Client: Which surface of the target does this nanobody cover?

The target, an Rha family transcriptional regulator: MSTHLPSNDAILHPDYLVDMKYITTLTGMTDKWFYALIKREKFPRPIKFGRASRWRLKDIESWIETKTN

The starting nanobody: EVQLVESGGGLVQPGGSLRLSCAASGFTFSTAIMAWYRQAPGKGRELVAGIDSDGNILYADSVKGRFTISRDNAKNTLYLQMNSLRPEDTAVYYCAAIELSARRASAEQHWGQGTLVTVSS

Here is the predicted structure of the unmutated complex.
């Protein structure tokens, strides 16, 4: 199943912020998966805006590099 | 062409065991996140267990302590050992592979056709 997120847009800024919904839709994994990885220091910690959690796109890209290299 | 082929499903009595296998080809298995999902009739698909390339594992609460996920990168094969099976474990079990690309933080999901597990007297 392919993701419906914009994957071909080369103009997204590395500091562009995404939420957990974006990450779970992209990967097909769950929020529990990613929060377990955060607890184990195996996924970047979010930037907190009150109760909201956000991640920089560049930090997601860096995390992926650790999985594919 | 990417292929994920599940096997090992069947009919088993409550308390029994089954071992599912997923033979993978057409992608780099060793770096993919591999997962088992299941879908019971009339229900949504749910993550049962996942394992990443570093060996990090997560189980759904409903299966923790009963199911064991493992991968063999030399054989490009994903496994699910299911013990102490219950009627509520009845579902089609799907193998999934998630290939990540750092370029624009993208992913491609691959899915098998599923194997039926029925737990019934």
């Amino acid at each position: 199943m392919s993701t419906h997120l914009p994957s071909n847009d080369a103009i997204l800024h590395p500091d562009y912020l995404v939420d957990m919904k974006y990450i779970t839709t992209l990967t097909g994994m769950t929020d529990k998966w990613f929060y377990a990885l955060i607890k184990r220091e195996k996924f970047p910690r979010p930037i907190k805006f009150g109760r909201a959690s956000r991640w920089r796109l560049k930090d997601i890209e860096s995390w992926i590099e650790t999985k594919t290299n | 062409e990417v292929q994920l082929v599940e096997s090992g499903g069947g009919l088993v009595q409550p308390g029994g065991s089954l071992r599912l296998s997923c033979a993978a080809s057409g992608f780099t298995f060793s770096t993919a996140i591999m997962a088992w999902y299941r879908q019971a009739p009339g229900k949504g698909r749910e993550l049962v267990a996942g394992i990443d390339s570093d060996g990090n594992i997560l189980y759904a609460d409903s299966v923790k302590g009963r199911f064991t996920i493992s991968r063999d990168n030399a054989k490009n094969t994903l496994y699910l050992q299911m013990n102490s099976l219950r009627p509520e474990d009845t579902a089609v079990y799907y193998c999934a592979a998630i290939e990540l690309s750092a370029r624009r933080a993208s992913a491609e999901q691959h899915w098998g056709q599923g194997t039926l597990v029925t737990v019934s007297s």

Consultant: A mostly helical face, including target W33, W63, I64 and K67, plus the loop from G28 to T30. Numbering is sequential along each chain, with no antibody scheme. All structures and binding changes here are computed predictions, not measurements.

Client: Binder I98 in CDR3 rests on target T27, while binder R104 touches target N8 and hydrogen-bonds through its backbone to E61. Does I98F with R104Q give better affinity than the start?

Consultant: Yes, better predicted affinity, and this candidate becomes the running best. The phenylalanine covers target T27 and G28. The glutamine keeps the bond to target E61, lies against I11 and L12, and hydrogen-bonds to the L12 backbone. Either the broader ring or the added bond could be responsible.

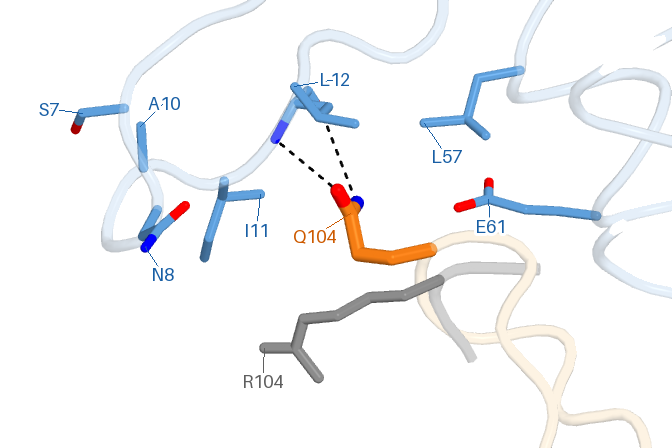
R104Q near target N8, I11, L12 and E61, with the old side chain gray, the new one orange and target residues blue. Dashes in these pictures mark polar contacts in a single prediction; the text follows the consensus of the predictions, so the two can differ.

Client: Binder A102 sits against target E61, I64 and E65; binder A105 touches target I60 and bonds through its backbone to Y22. Can A102S with A105G be regarded as beneficial?

Consultant: No, it is predicted to be highly detrimental, and no reliable pose emerges. Serine adds polarity and glycine removes a methyl group while loosening the loop, so either might undo a snug fit.

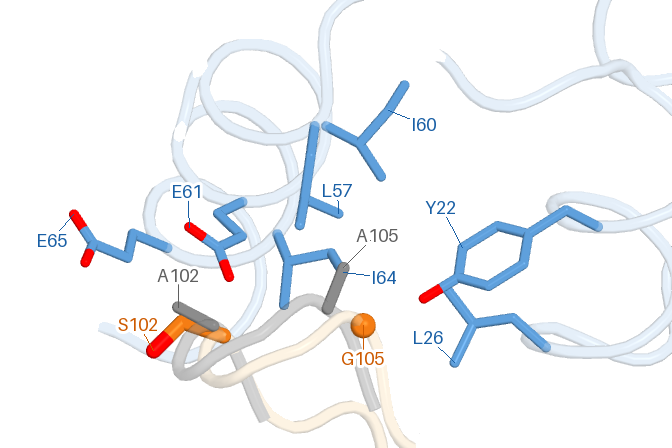
A102S and A105G near target Y22, I60, I64 and E65.

Client: Binder L58 in CDR2 touches target M29, T30 and W33, and binder L100 touches target T27, W63 and I64. What do L58E and L100F do to affinity?

Consultant: They sharply reduce predicted affinity, leaving the binding geometry uncertain. Burying a charge beside target W33 could be costly, as could crowding target W63 with a rigid ring.

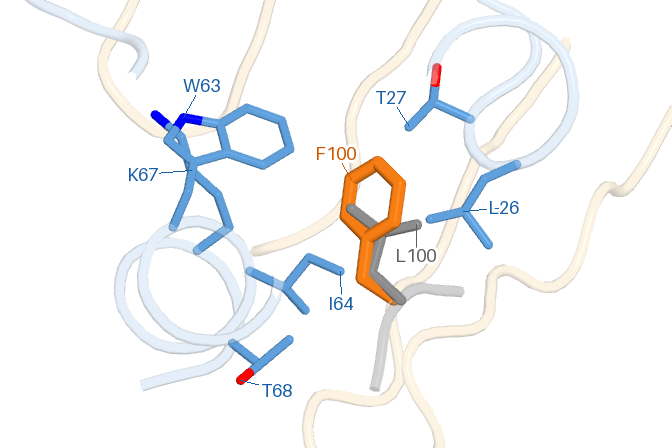
L100F near target T27, W63 and I64.

Client: Binder A102 adjoins target I64, and binder Q104 contacts target I11, L12 and E61. Assess whether A102N with Q104W damages binding.

Consultant: It does; modelled binding suffers badly. There is no dependable structure to inspect, but both side chains grow, and glutamine's hydrogen bond to target L12 is probably lost.

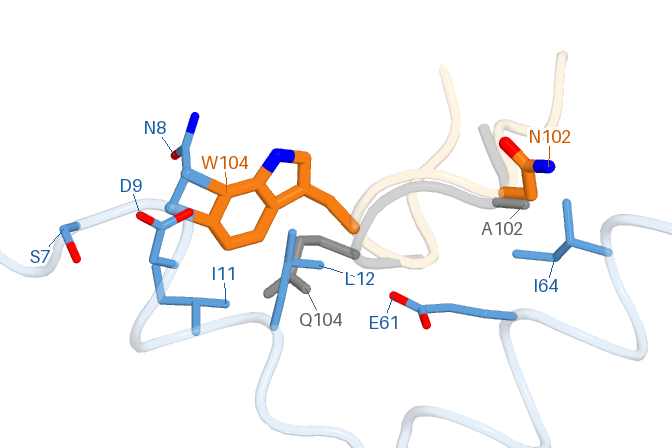
A102N and Q104W near target I11, L12, E61 and I64.

Client: Binder S53 hydrogen-bonds to the backbone of target K67, and binder L100 leans on target W63 and I64. Does S53W with L100K beat the running best?

Consultant: No, expected affinity is far poorer, with no convincing placement. Tryptophan removes the bonding hydroxyl, and lysine brings charge to a greasy patch; either could explain it.

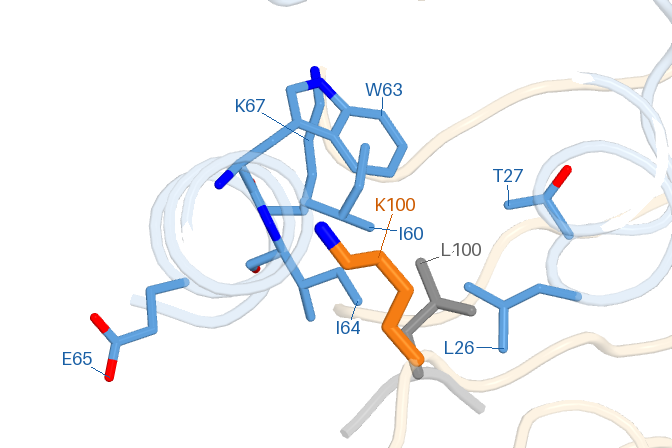
L100K laid onto the earlier design's pose, near target T27, W63 and I64.

Client: Returning to binder A102, beside target I64, and binder Q104, bonded to target L12, is A102Y with Q104I beneficial?

Consultant: No, the prediction is strongly detrimental, and the new contacts are unclear. Tyrosine may be too large, and isoleucine's side chain cannot hydrogen-bond.

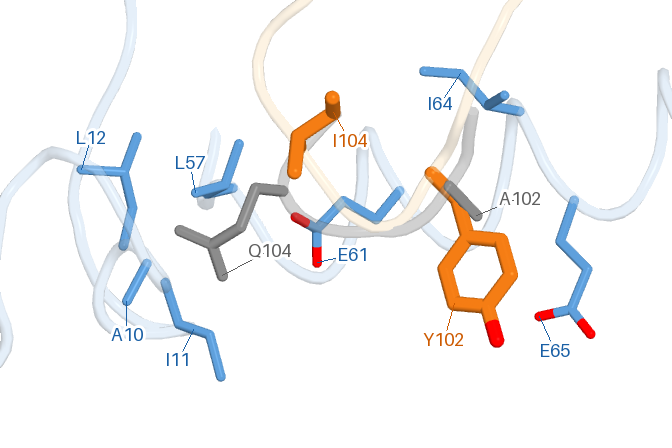
A102Y and Q104I near target L12, E61, I64 and E65.

Client: What does A102F alone do, where the alanine meets target E61, I64 and E65?

Consultant: It greatly reduces computed affinity. No trustworthy pose results, but this replacement suffices for the loss, suggesting little room against that helix.

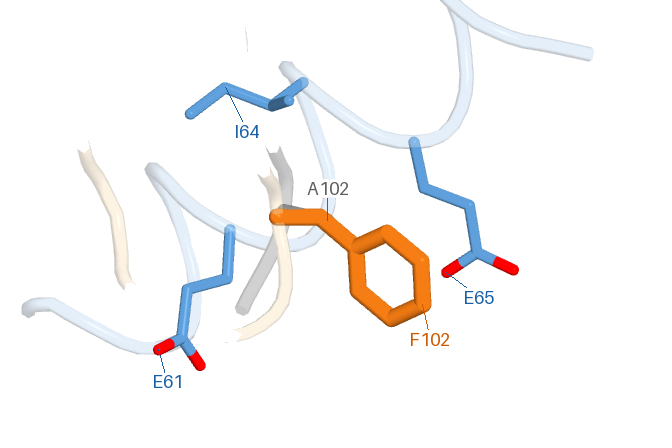
A102F near target E61, I64 and E65.

Client: Assess whether A102M, at that same helix contact, damages binding.

Consultant: It does; predicted binding suffers severely, again without a settled pose. Methionine can bend where a ring cannot, so size itself seems the likelier problem.

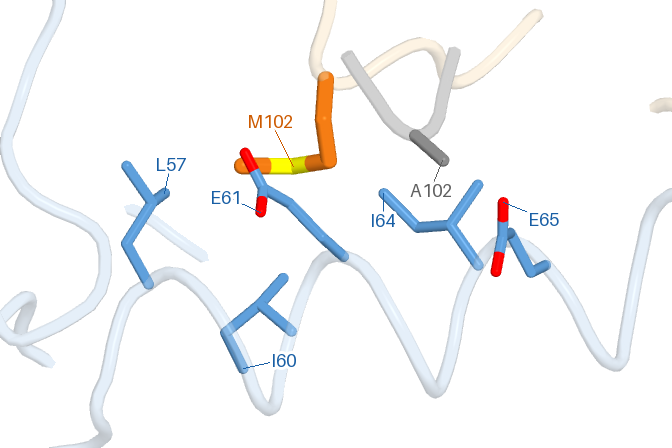
A102M laid onto the earlier design's pose, near target E61, I64 and E65.

Client: Binder N56 touches target W33 and L37 and hydrogen-bonds to R40; binder A105 contacts target Y22 and I60. Does N56T with A105I give better affinity?

Consultant: No, poorer predicted affinity. Threonine keeps target L37 and bonds to K42, while isoleucine meets target L57 and E61 instead. Binder D54 gains a salt bridge to target K42, but binder S53 loses its bond to target K67. The interface seems to shift to accommodate the pair.

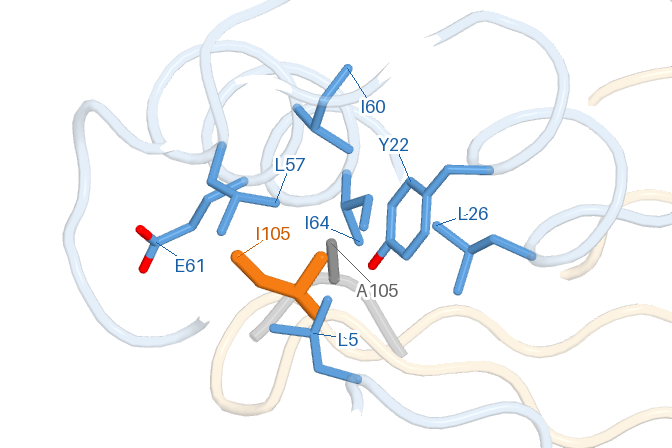
A105I near target Y22, L57, I60 and E61.

Client: Binder S53 bonds to the target K67 backbone in the running best. Can S53G be regarded as beneficial?

Consultant: No, it is very detrimental in the model, which cannot place the binder with confidence. Losing the hydroxyl and making CDR2 floppier are both plausible causes.

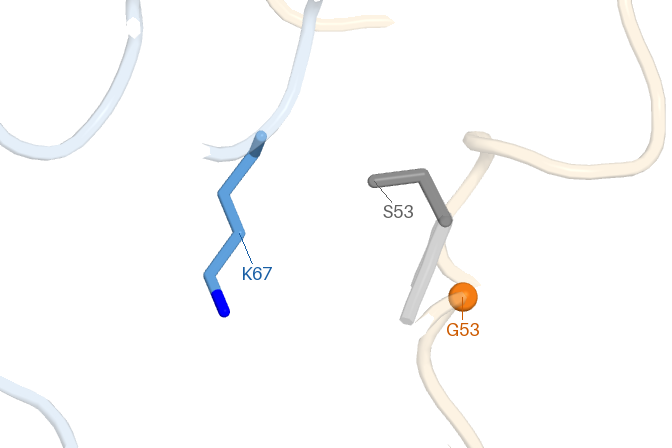
S53G near target K67.

Client: Binder S106 in CDR3 only grazes target L26. What does S106T do to affinity?

Consultant: It raises predicted affinity, so this candidate becomes the running best. Threonine brushes target L5, Y22 and L26, and binder Q109 gains contact with target T3. The branched side chain may steady the loop, though such light contacts do not fully explain the gain.

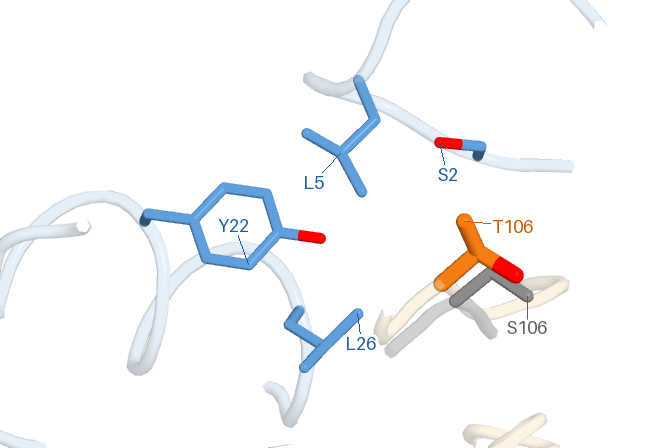
S106T near target L5, Y22 and L26.

Client: Binder F98 covers target T27 and G28. Assess whether F98S damages binding.

Consultant: It does; computed binding suffers greatly. Serine hydrogen-bonds to the target T27 backbone, but binder L58 loses target M29 and T30, and binder L100 loses target L26. The ring probably helps seat the surrounding interface in a way one hydrogen bond cannot.

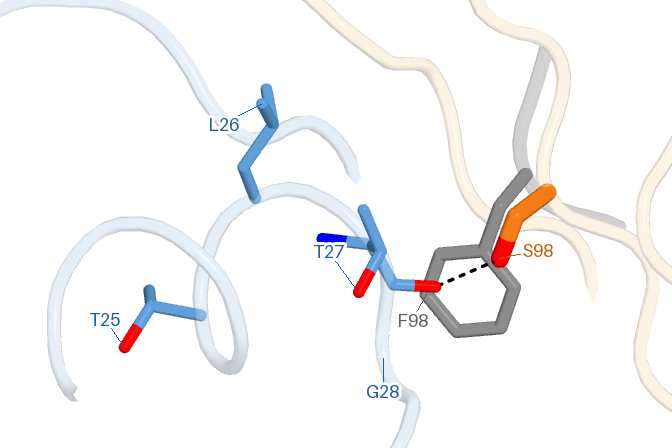
F98S near target L26, T27 and G28.

Client: Binder L100 nestles among target L26, T27, W63 and I64. Does L100T give better affinity than the running best has?

Consultant: No, far poorer predicted affinity, with no reliable arrangement of the complex. Threonine is shorter and more polar, so it probably underfills this hydrophobic site.

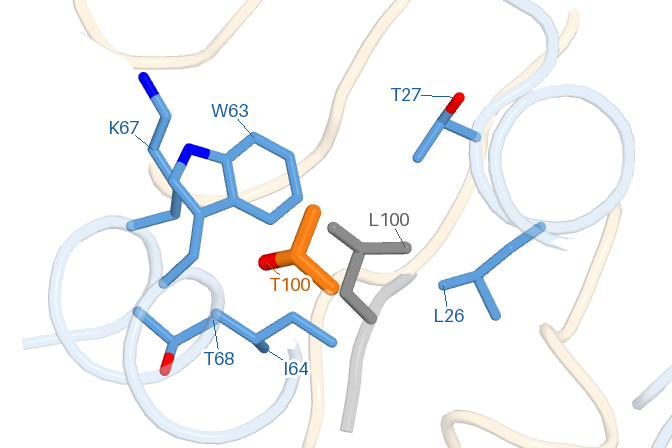
L100T laid onto the earlier design's pose, near target L26, T27, W63 and I64.

Client: Binder D54 lies against target K67 and forms a salt bridge with it. Is D54Y beneficial?

Consultant: No, it is expected to be highly detrimental. The pose is unresolved, but a neutral ring cannot keep the charge pairing, which likely matters here.

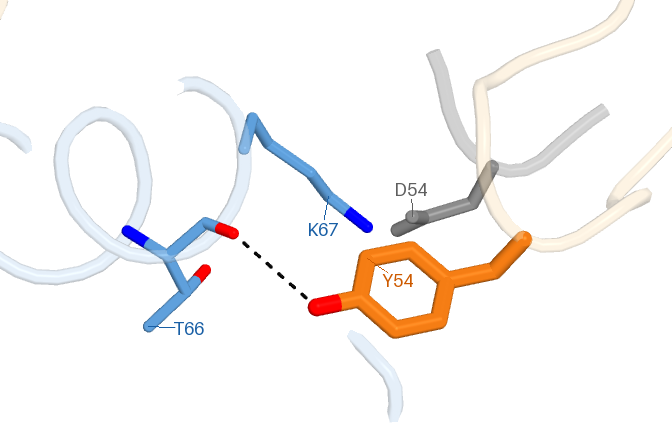
D54Y near target T66 and K67.

Client: Binder A102 now touches target I64 and E65, and binder Q104 contacts target I11, L12 and E61. What do A102H and Q104L do?

Consultant: They reduce modelled affinity steeply and yield no credible pose. Histidine fits the pattern of excess bulk at binder position 102, so leucine's own effect is unknown.

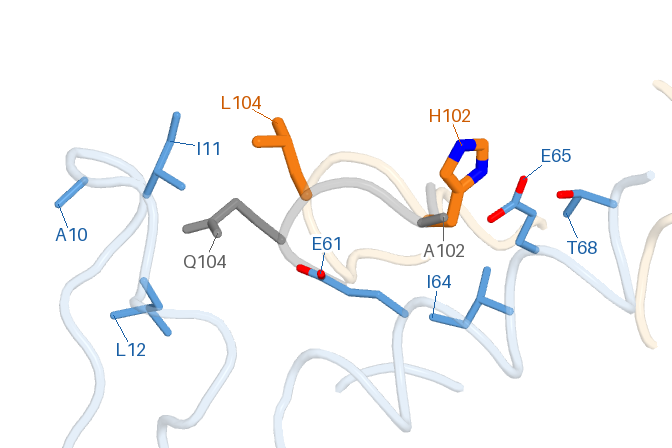
A102H and Q104L near target I11, L12, I64 and E65.

Client: Binder D54 pairs with target K67, and binder N56 rests on target W33 and L37. Assess whether D54S with N56Y damages binding.

Consultant: It does; predicted binding suffers heavily. Serine holds target K67 by just a hydrogen bond. Tyrosine keeps target W33 and L37 and adds K42, while binder Q104 slips off target I11. The missing salt bridge is a suspect shared with D54Y, though N56Y may contribute.

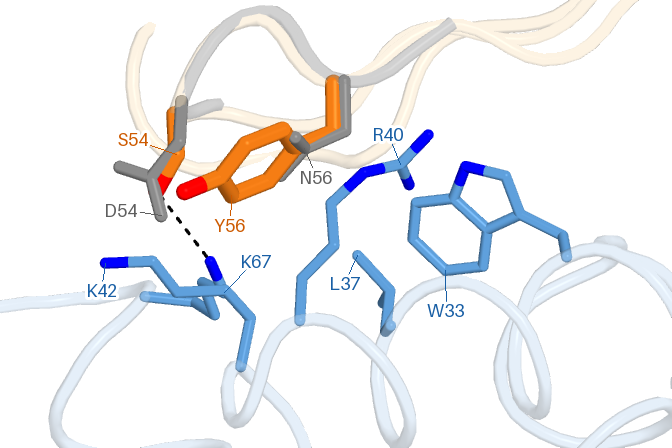
D54S and N56Y near target W33, L37, K42 and K67.

Client: Binder F98 spans target T27 and G28, and binder T106 skims target L5, Y22 and L26. Does F98I with T106K give better affinity?

Consultant: No, much poorer computed affinity. Isoleucine reaches only target T27, and lysine hardly meets target L26 and I64. Binder I33, N56 and L58 each lose contact too. That fits a seating role for the ring, but the lysine could also be at fault.

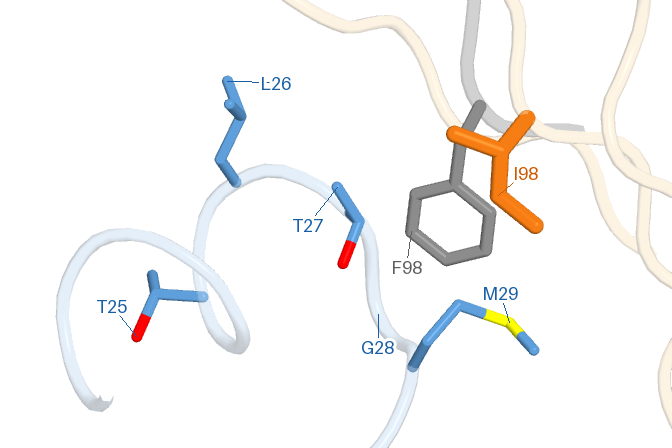
F98I near target T27, G28 and M29.

Client: Binder T31 in CDR1 touches target T68, and binder E108 just reaches target M1. Can T31H with E108R be regarded as beneficial?

Consultant: No, it is predicted to be about neutral, so the running best stays. Histidine still touches target T68, and arginine finds no lasting partner. Binder D61 loses its salt bridge to target K32, and binder Q109 loses target T3, so those contacts may be dispensable or compensated.

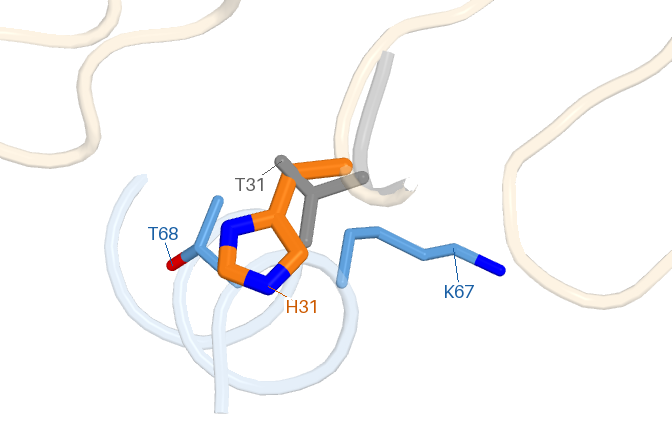
T31H near target K67 and T68.

Client: Binder D52 touches target W33 and forms a salt bridge with K67; binder Q104 contacts target I11, L12 and E61. What do D52Q and Q104V do to affinity?

Consultant: They greatly reduce expected affinity, and no firm pose emerges. One removes a charge and the other a hydrogen-bonding amide; either loss could be decisive.

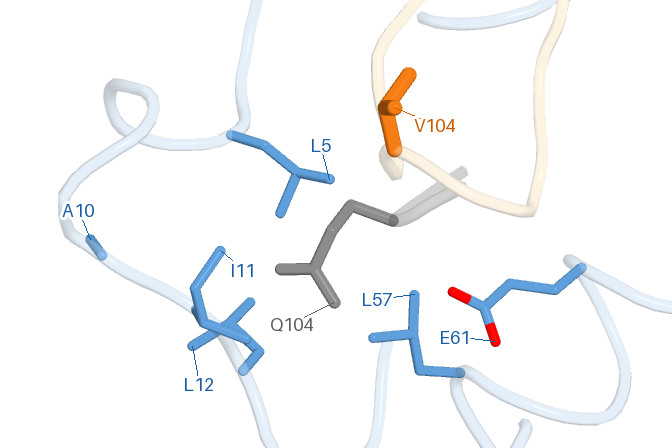
Q104V laid onto the earlier design's pose, near target I11, L12 and E61.

Client: Which design is best overall?

Consultant: The one carrying I98F, R104Q and S106T. It is predicted to bind far better than the start, with moderate confidence in its interface.

Its sequence: EVQLVESGGGLVQPGGSLRLSCAASGFTFSTAIMAWYRQAPGKGRELVAGIDSDGNILYADSVKGRFTISRDNAKNTLYLQMNSLRPEDTAVYYCAAFELSARQATAEQHWGQGTLVTVSS

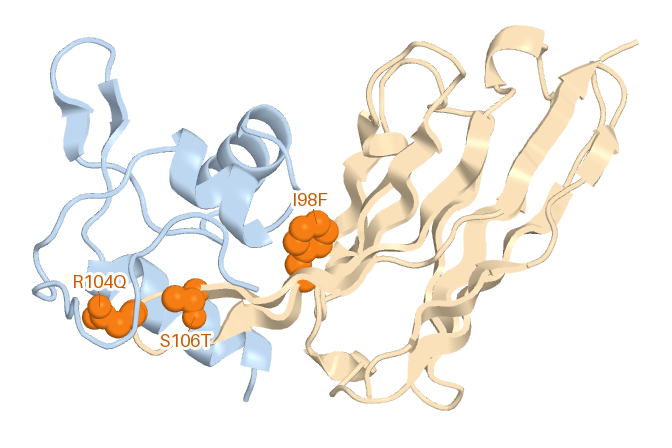
The final complex, with the target pale blue, the binder pale orange and the side chains from I98F, R104Q and S106T as orange spheres.

Client: What does this target want from a binder?

Consultant: In CDR3, the predictions favor an aromatic ring at 98 over target T27 and G28, leucine at 100 against target W63 and I64, and a small alanine at 102. Threonine is preferred to serine at binder 106. Binder Q104, bonding to the target L12 backbone, and a small A105 also look suitable, though that evidence comes only from paired replacements.

In CDR2, they favor binder D52, S53 and D54 gathered around target K67, with hydrophobic binder L58 beside target W33; of these, only S53 and D54 have support from single replacements. Avoid bulk at binder 102, polar side chains at 98 or 100, glycine at 53, and loss of the negative charges facing target K67.